# Reshaping a nanobody against a stress-response A/B barrel domain-containing protein

The target is a stress-response A/B barrel domain-containing protein: MIERIVLFKLKEEHCNDAARAEFAERTRNDLGALKGVRSVSVGVPADEASEASWDISIVVRFDSMDDVRRYISDPEHRAYVDGYAAPRIEVRKAWNFEV

The starting nanobody, numbered sequentially rather than by antibody convention: QVQLVETGGGLVQPGGSLRLSCAASGFRFDFATMGWARQVPGKGLEWVSYIYDDDFTEYQDSVKGRFTISRDNAKSTVYLQMNSLKPEDTAVYYCATYRYDVEEGRLVASWGQGTQVTVSS

Backbone model:
């Protein structure tokens, strides 16, 4: 099983509680429906120190790295990234772990 | 406006090398899947290689071990290093990306103008 962890820092105009909550809900809905996704968890900062670091956390689980590759290039995933996420994000970091 | 501009094509002998470059603009390059496709004379368009936004790479079997795709996000540029070239690699090489076009509300492929690679003795 693969656990993909993604962190986003949002553009400054989106660094507020309402914008983070909206981003997280859209992300849960869009990514949770994709092929090969076993589960998705999306978080917002729990305290002020965390707000200073990252605005959005995403944990997505897959059966294999082949599923991760198909997910990354899936047209519906590209729709989320290009149409929603990318215009709102300042920085992205992502990792894939075996679990 | 999405723009993809390929350079680096040319005439080489079998066994030679070329490095293709593709300068990209008009979209968020660091989140894009980038790739190369080729139009072989008398055949349809076929994919060659692509590189994901997290730097995973894939290659057509006929080019594995000979071609290397890479990207430089700071320069918004994708590269294709082609080694051990064969006459069968003769084609027009296109840089490509897939992206969701917000204005059109659908996924679109965007292509460069292509660069000719000719492998001939």
């Amino acid at each position: 099983m693969i656990e993909r962890i993604v962190l986003f820092k949002l553009k400054e105009e989106h660094c507020n509680d309402a914008a983070r909550a909206e981003f997280a809900e859209r992300t849960r809905n869009d990514l949770g429906a994709l092929k090969g996704v076993r589960s998705v968890s999306v978080g917002v900062p729990a305290d002020e120190a965390s707000e200073a670091s990252w605005d959005i956390s995403i944990v997505v689980r897959f059966d294999s790295m082949d599923d991760v590759r198909r997910y990354i290039s899936d047209p519906e995933h590209r729709a989320y990234v290009d149409g929603y996420a990318a215009p709102r994000i300042e920085v992205r970091k992502a990792w894939n772990f075996e679990v | 406006q999405v723009q993809l501009v390929e350079t680096g094509g040319g005439l080489v002998q079998p066994g030679g090398s070329l490095r293709l470059s593709c300068a990209a603009s008009g979209f968020r390059f660091d989140f894009a899947t980038m790739g190369w496709a080729r139009q072989v004379p008398g055949k349809g368009l076929e994919w060659v290689s692509y590189i994901y936004d997290d730097d995973f790479t894939e290659y057509q079997d006929s080019v594995k071990g000979r071609f290397t795709i890479s990207r430089d996000n700071a320069k918004s540029t994708v590269y294709l290093q082609m080694n051990s070239l064969k006459p069968e690699d003769t084609a027009v090489y296109y840089c490509a990306t897939y992206r969701y076009d917000v204005e059109e509300g659908r996924l679109v492929a965007s292509w460069g103008q292509g660069t000719q690679v000719t492998v001939s003795s």

Every structure and binding outcome here is a computed prediction, not a measurement.

## 1. F31->G

Is F31->G, in the binder's CDR1, harmful or helpful?

Result: Harmful, the prediction says. F31 rests against target A86, I89 and R92, and its backbone hydrogen-bonds to target R78. With glycine, the binder cannot be placed reliably, suggesting that the side chain is an anchor. The starting design remains the incumbent.

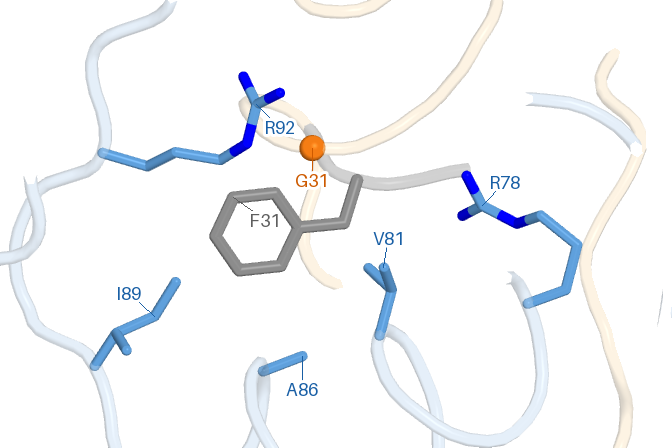
F31->G beside target R78, V81, A86, I89 and R92, with the old side chain gray, the new residue orange and the target blue. The close-ups each come from a single predicted structure, whose polar contacts are dashed; a bond that most other predictions lack is treated as absent in the text.

## 2. D53->S and Y100->W

What's the binding outcome of D53->S in CDR2 with Y100->W in CDR3?

Result: No meaningful predicted shift. Serine trades salt bridges to target R78 and R92 for a hydrogen bond to R92. Tryptophan adds packing against target R78, and binder E58 pairs with target R69. Gains may offset losses, and the incumbent stays.

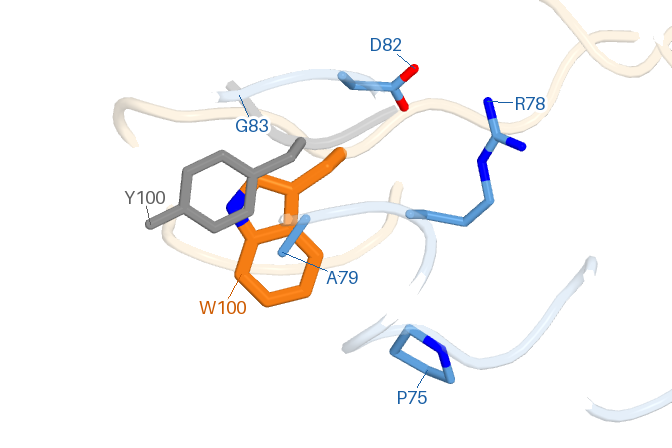
Y100->W beside target P75, R78, A79, D82 and G83.

## 3. D54->E and F56->L

Would you expect D54->E and F56->L, both in CDR2, to destabilise the complex?

Result: No, it is predicted to be stabilised, and this variant becomes the incumbent. Yet position 54 loses its salt bridge to target R4, and leucine keeps target R69 while releasing M65 and I72. The contacts do not explain the gain.

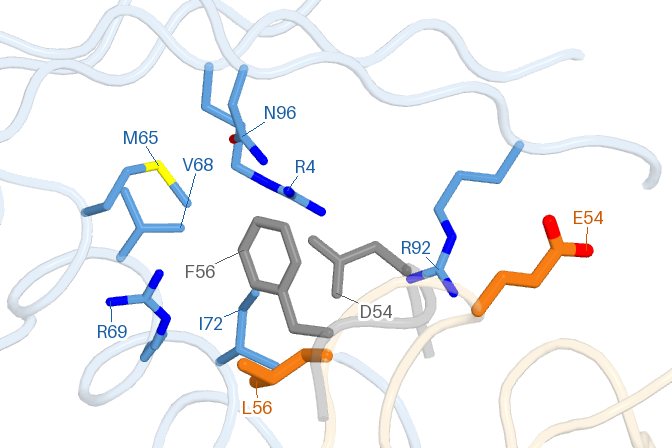
D54->E and F56->L among target R4, M65, V68, R69, I72, R92 and N96.

## 4. Y98->L

Is Y98->L in CDR3 harmful or helpful?

Result: Neither, as modelled. Tyrosine has no lasting target contact and leucine only grazes target D82, so little seems at stake. The incumbent stays.

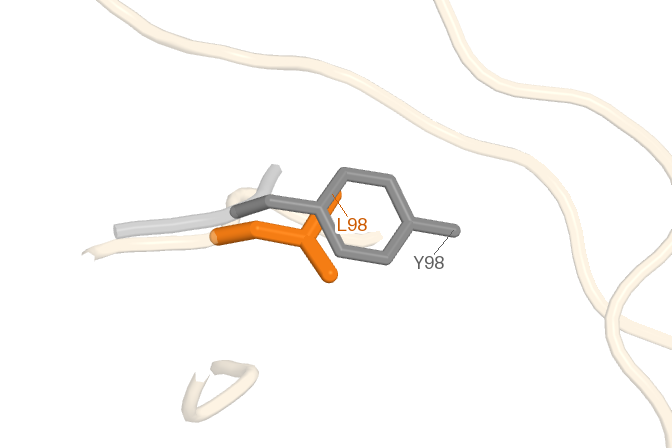
Y98->L, with no target residue near enough to show.

## 5. Y98->R and R99->Y

What happens to binding when CDR3 neighbours swap, Y98->R and R99->Y?

Result: No real change is predicted. Position 98 stays unengaged, and either residue at 99 merely brushes target D82, probably too lightly for charge to matter. The swap is dropped.

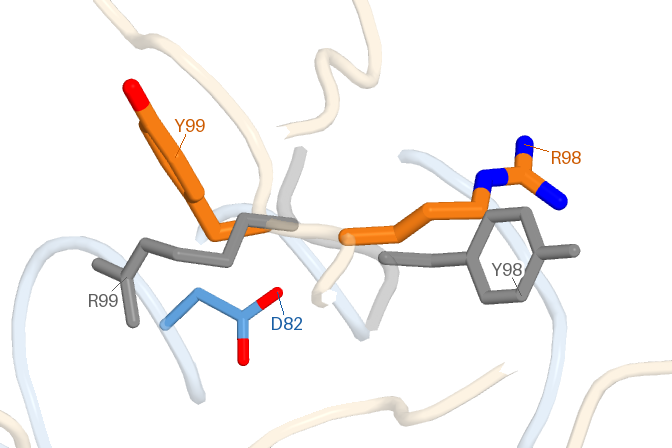
Y98->R and R99->Y near target D82.

## 6. F31->Q

Would you expect F31->Q in CDR1 to destabilise the complex?

Result: Yes, the modelled complex is less stable. Glutamine still meets target A86 and I89 but loses V81, R92 and the backbone hydrogen bond to R78. A polar amide probably suits this largely hydrophobic patch poorly. F31 stays.

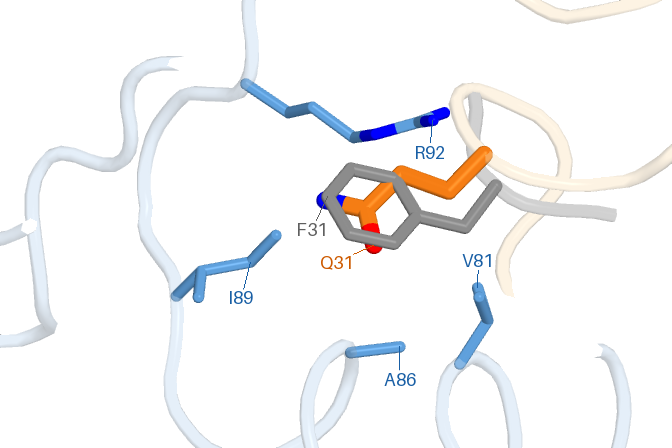
F31->Q beside target V81, A86, I89 and R92.

## 7. L56->Y

Does L56->Y in CDR2 harm or help?

Result: Neither, by prediction. Tyrosine keeps target R69, reaches I72 and hydrogen-bonds to N96, while binder L107 leaves target R78. These effects may cancel, and L56 stays.

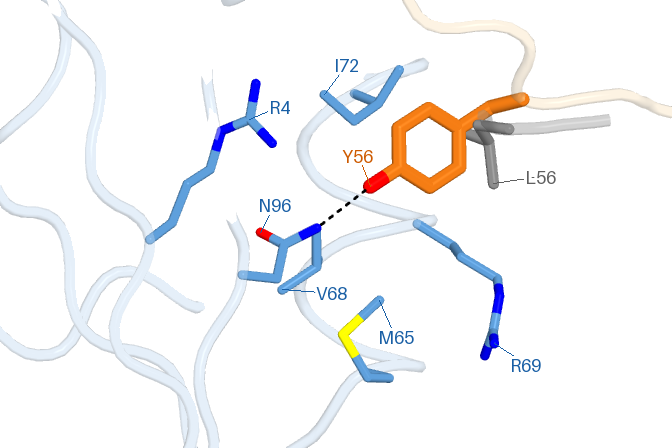
L56->Y among target R4, M65, V68, R69, I72 and N96.

## 8. Y98->T

What's the binding outcome of Y98->T in CDR3?

Result: No appreciable computed shift. Threonine just skims target D82, where tyrosine has no firm contact, again suggesting a peripheral position. The incumbent stands.

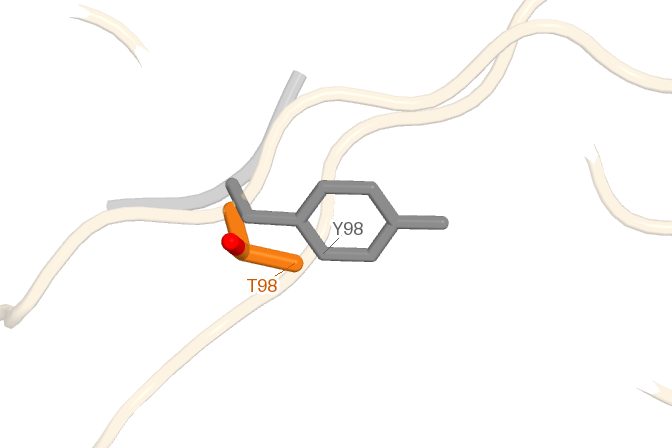
Y98->T, with no target residue within drawing range.

## 9. F31->L and Y98->S

Would F31->L in CDR1 with Y98->S in CDR3 destabilise the complex?

Result: No, predicted stability rises, giving a new incumbent. Leucine, also hydrophobic, preserves packing with target V81, A86, I89 and R92 and the backbone bond to R78. S98 stays unengaged. Binder R28 loses a hydrogen bond to target E90, and binder D53 its salt bridge to target R92. The contacts leave the gain unexplained, and neither substitution can claim it alone.

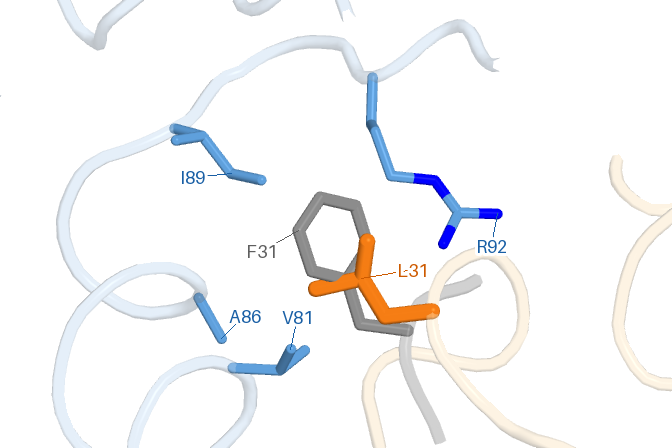
F31->L beside target V81, A86, I89 and R92.

## 10. L31->F and L56->F

Is restoring both phenylalanines, L31->F and L56->F, harmful or helpful?

Result: Harmful, in the model. Position 31 keeps its partners, and F56 adds target V68 and I72. However, binder Y52 loses target R69, binder L107 loses target P75, and binder D53 switches from target R4 to R78. The rings may displace their neighbours. Both leucines stay.

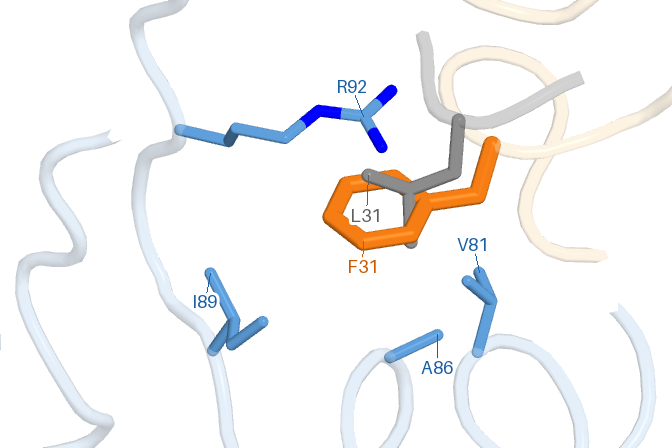
L31->F beside target V81, A86, I89 and R92.

## 11. D30->T and T33->S

What do D30->T and T33->S in CDR1 do to binding?

Result: A predicted reduction. Position 30 keeps its backbone hydrogen bond to target R92, while position 33 loses a faint touch on target R78. The missing charge or the missing methyl group could be responsible. Neither substitution is kept.

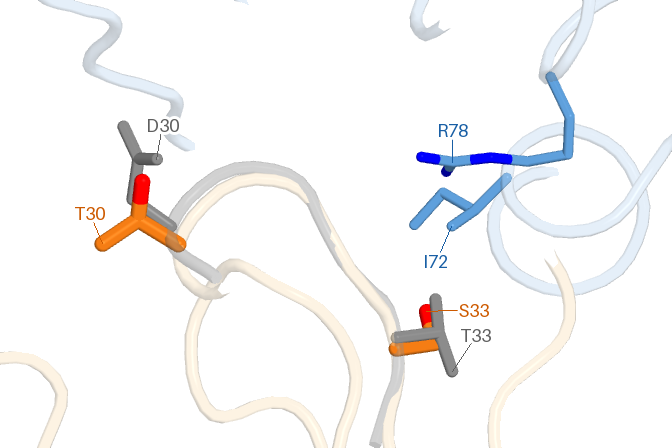
D30->T and T33->S with target I72 and R78.

## 12. L56->F and E104->R

Would you expect L56->F in CDR2 with E104->R in CDR3 to destabilise the complex?

Result: Yes, destabilisation is predicted. F56 again gains target V68 and I72 as binder Y52 loses target R69. That repetition casts suspicion on the ring, although the charge reversal at 104 could matter even without direct contact. The incumbent holds.

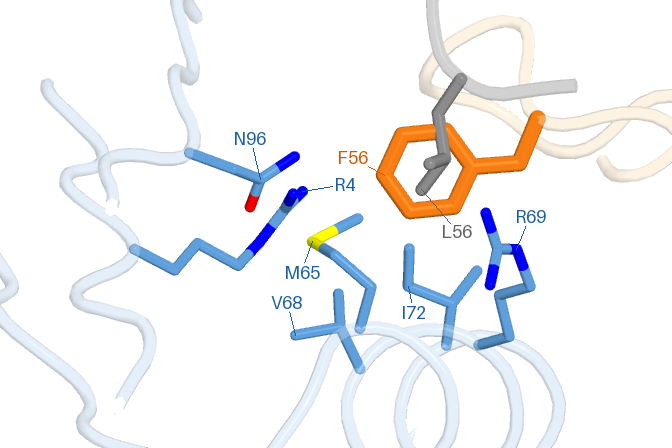
L56->F among target R4, M65, V68, R69, I72 and N96.

## 13. D30->A and D53->E

Is D30->A in CDR1 with D53->E in CDR2 harmful or helpful?

Result: Very harmful, by prediction. A30 keeps the backbone bond to target R92, and E53 forms a salt bridge with R92 as well as target R4, so the contacts offer no explanation. Lost charge at 30 or awkward extra length at 53 might contribute. Both aspartates stay.

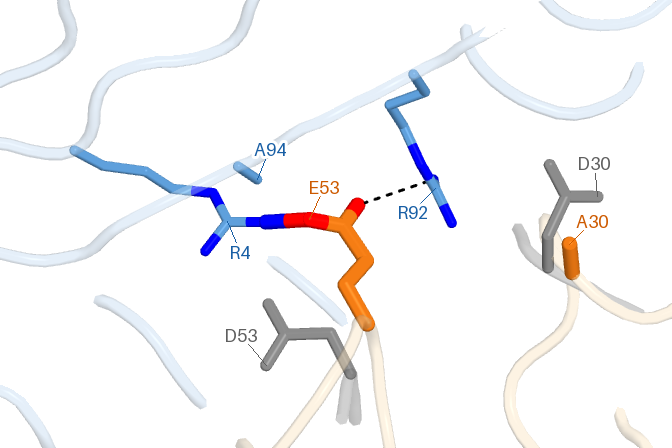
D30->A and D53->E with target R4, R92 and A94.

## 14. L56->Y and L107->I

What's the binding outcome of L56->Y in CDR2 with L107->I in CDR3?

Result: A large predicted reduction. Tyrosine exchanges target R69 for I72 and a hydrogen bond to N96, and binder Y52 also loses R69. Isoleucine, branching nearer the backbone, only grazes target P75 and R78, where leucine sits snugly. L56->Y alone is neutral in variant 7, which points toward L107->I, but the background differs. The incumbent stays.

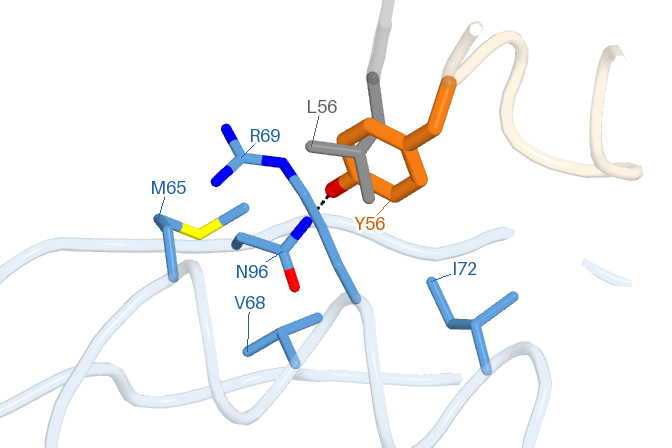
L56->Y among target M65, V68, R69, I72 and N96.

## 15. T33->I

Would T33->I in CDR1 destabilise the complex?

Result: No, the modelled complex is stabilised, and this variant becomes the incumbent. Threonine scarcely reaches target I72 and R78, whereas isoleucine presses against both and S73, plausibly filling a gap with nonpolar bulk. Binder D53 also regains its salt bridge to target R92, and the backbone of binder T57 hydrogen-bonds to target R69.

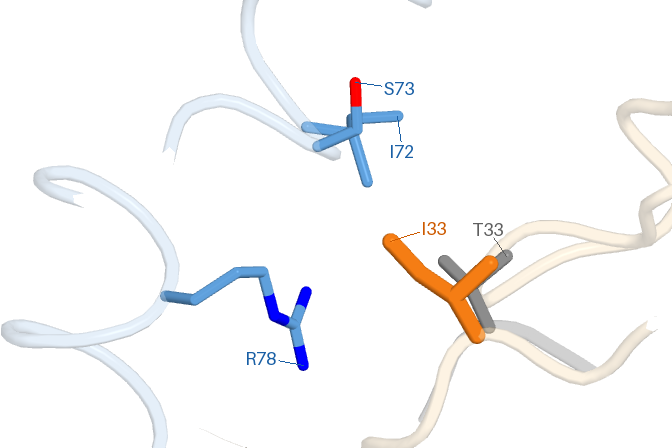
T33->I beside target I72, S73 and R78.

## 16. E54->I and Y100->N

Does E54->I in CDR2 with Y100->N in CDR3 harm or help?

Result: It greatly harms predicted binding. I54 picks up target A94, but N100 loses target R78 while keeping A79 and D82, and binder T57 loses its backbone bond. Removing a ring that lies against arginine may be costly, as may removing an acid near target K93. Neither is kept.

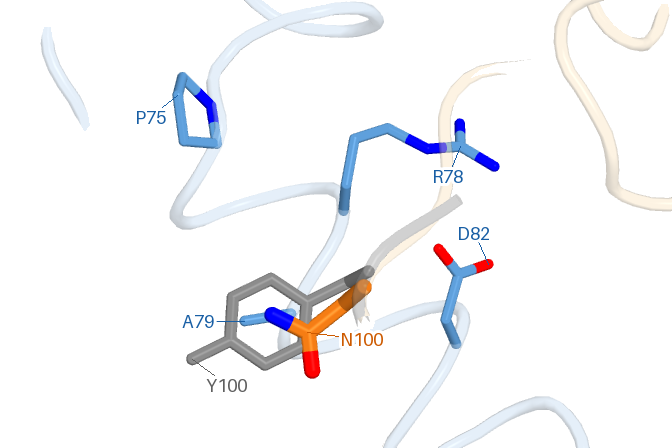
Y100->N beside target P75, R78, A79 and D82.

## 17. R28->Y and D53->V

What happens to binding with R28->Y in CDR1 and D53->V in CDR2?

Result: A steep computed drop. Tyrosine leans on target A86 but forfeits hydrogen bonds to the backbone of A86 and I89. Valine replaces salt bridges to target R4 and R92 with packing against I72 and R92. Binder D30 and T57 lose their backbone bonds too. These polar losses probably outweigh the gains, which include a salt bridge from binder E54 to target R92. The incumbent stands.

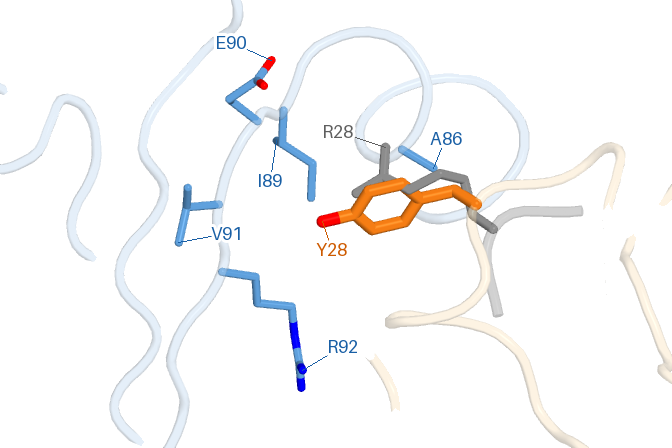
R28->Y beside target A86, I89, E90, V91 and R92.

## What does this target want?

The best design is variant 15, carrying F31->L, T33->I, D54->E, F56->L and Y98->S, and it is predicted to bind far better than the start.

Its sequence: QVQLVETGGGLVQPGGSLRLSCAASGFRFDLAIMGWARQVPGKGLEWVSYIYDEDLTEYQDSVKGRFTISRDNAKSTVYLQMNSLKPEDTAVYYCATSRYDVEEGRLVASWGQGTQVTVSS

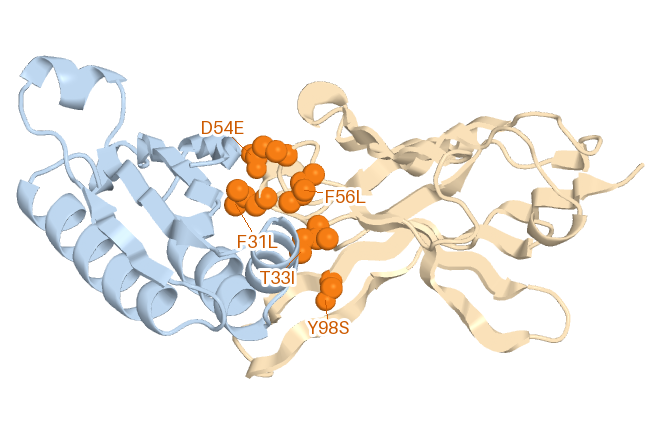
The final complex, with the target pale blue, the binder pale orange and side chains that differ from the start as orange spheres.

The predictions favor hydrophobic side chains in CDR1: leucine at 31 against target V81, A86, I89 and R92, where phenylalanine also fits, and isoleucine at 33 against target I72, S73 and R78. Glycine and glutamine at 31 are best avoided.

Other preferences rest on paired substitutions and are less certain. The predictions favor binder R28 for hydrogen bonds to the target backbone, and aspartates at 30 and 53 near the target's arginines, although S53 is tolerated alongside W100. They also favor leucine at 56 against target M65 and R69, an aromatic ring at 100 over target R78, A79 and D82, and leucine at 107 against target P75 and R78. Binder position 98 accepts varied chemistry.

Avoid choosing a residue simply because it touches more: variants that introduce F56 or E53 gain contacts at those positions yet lose predicted binding.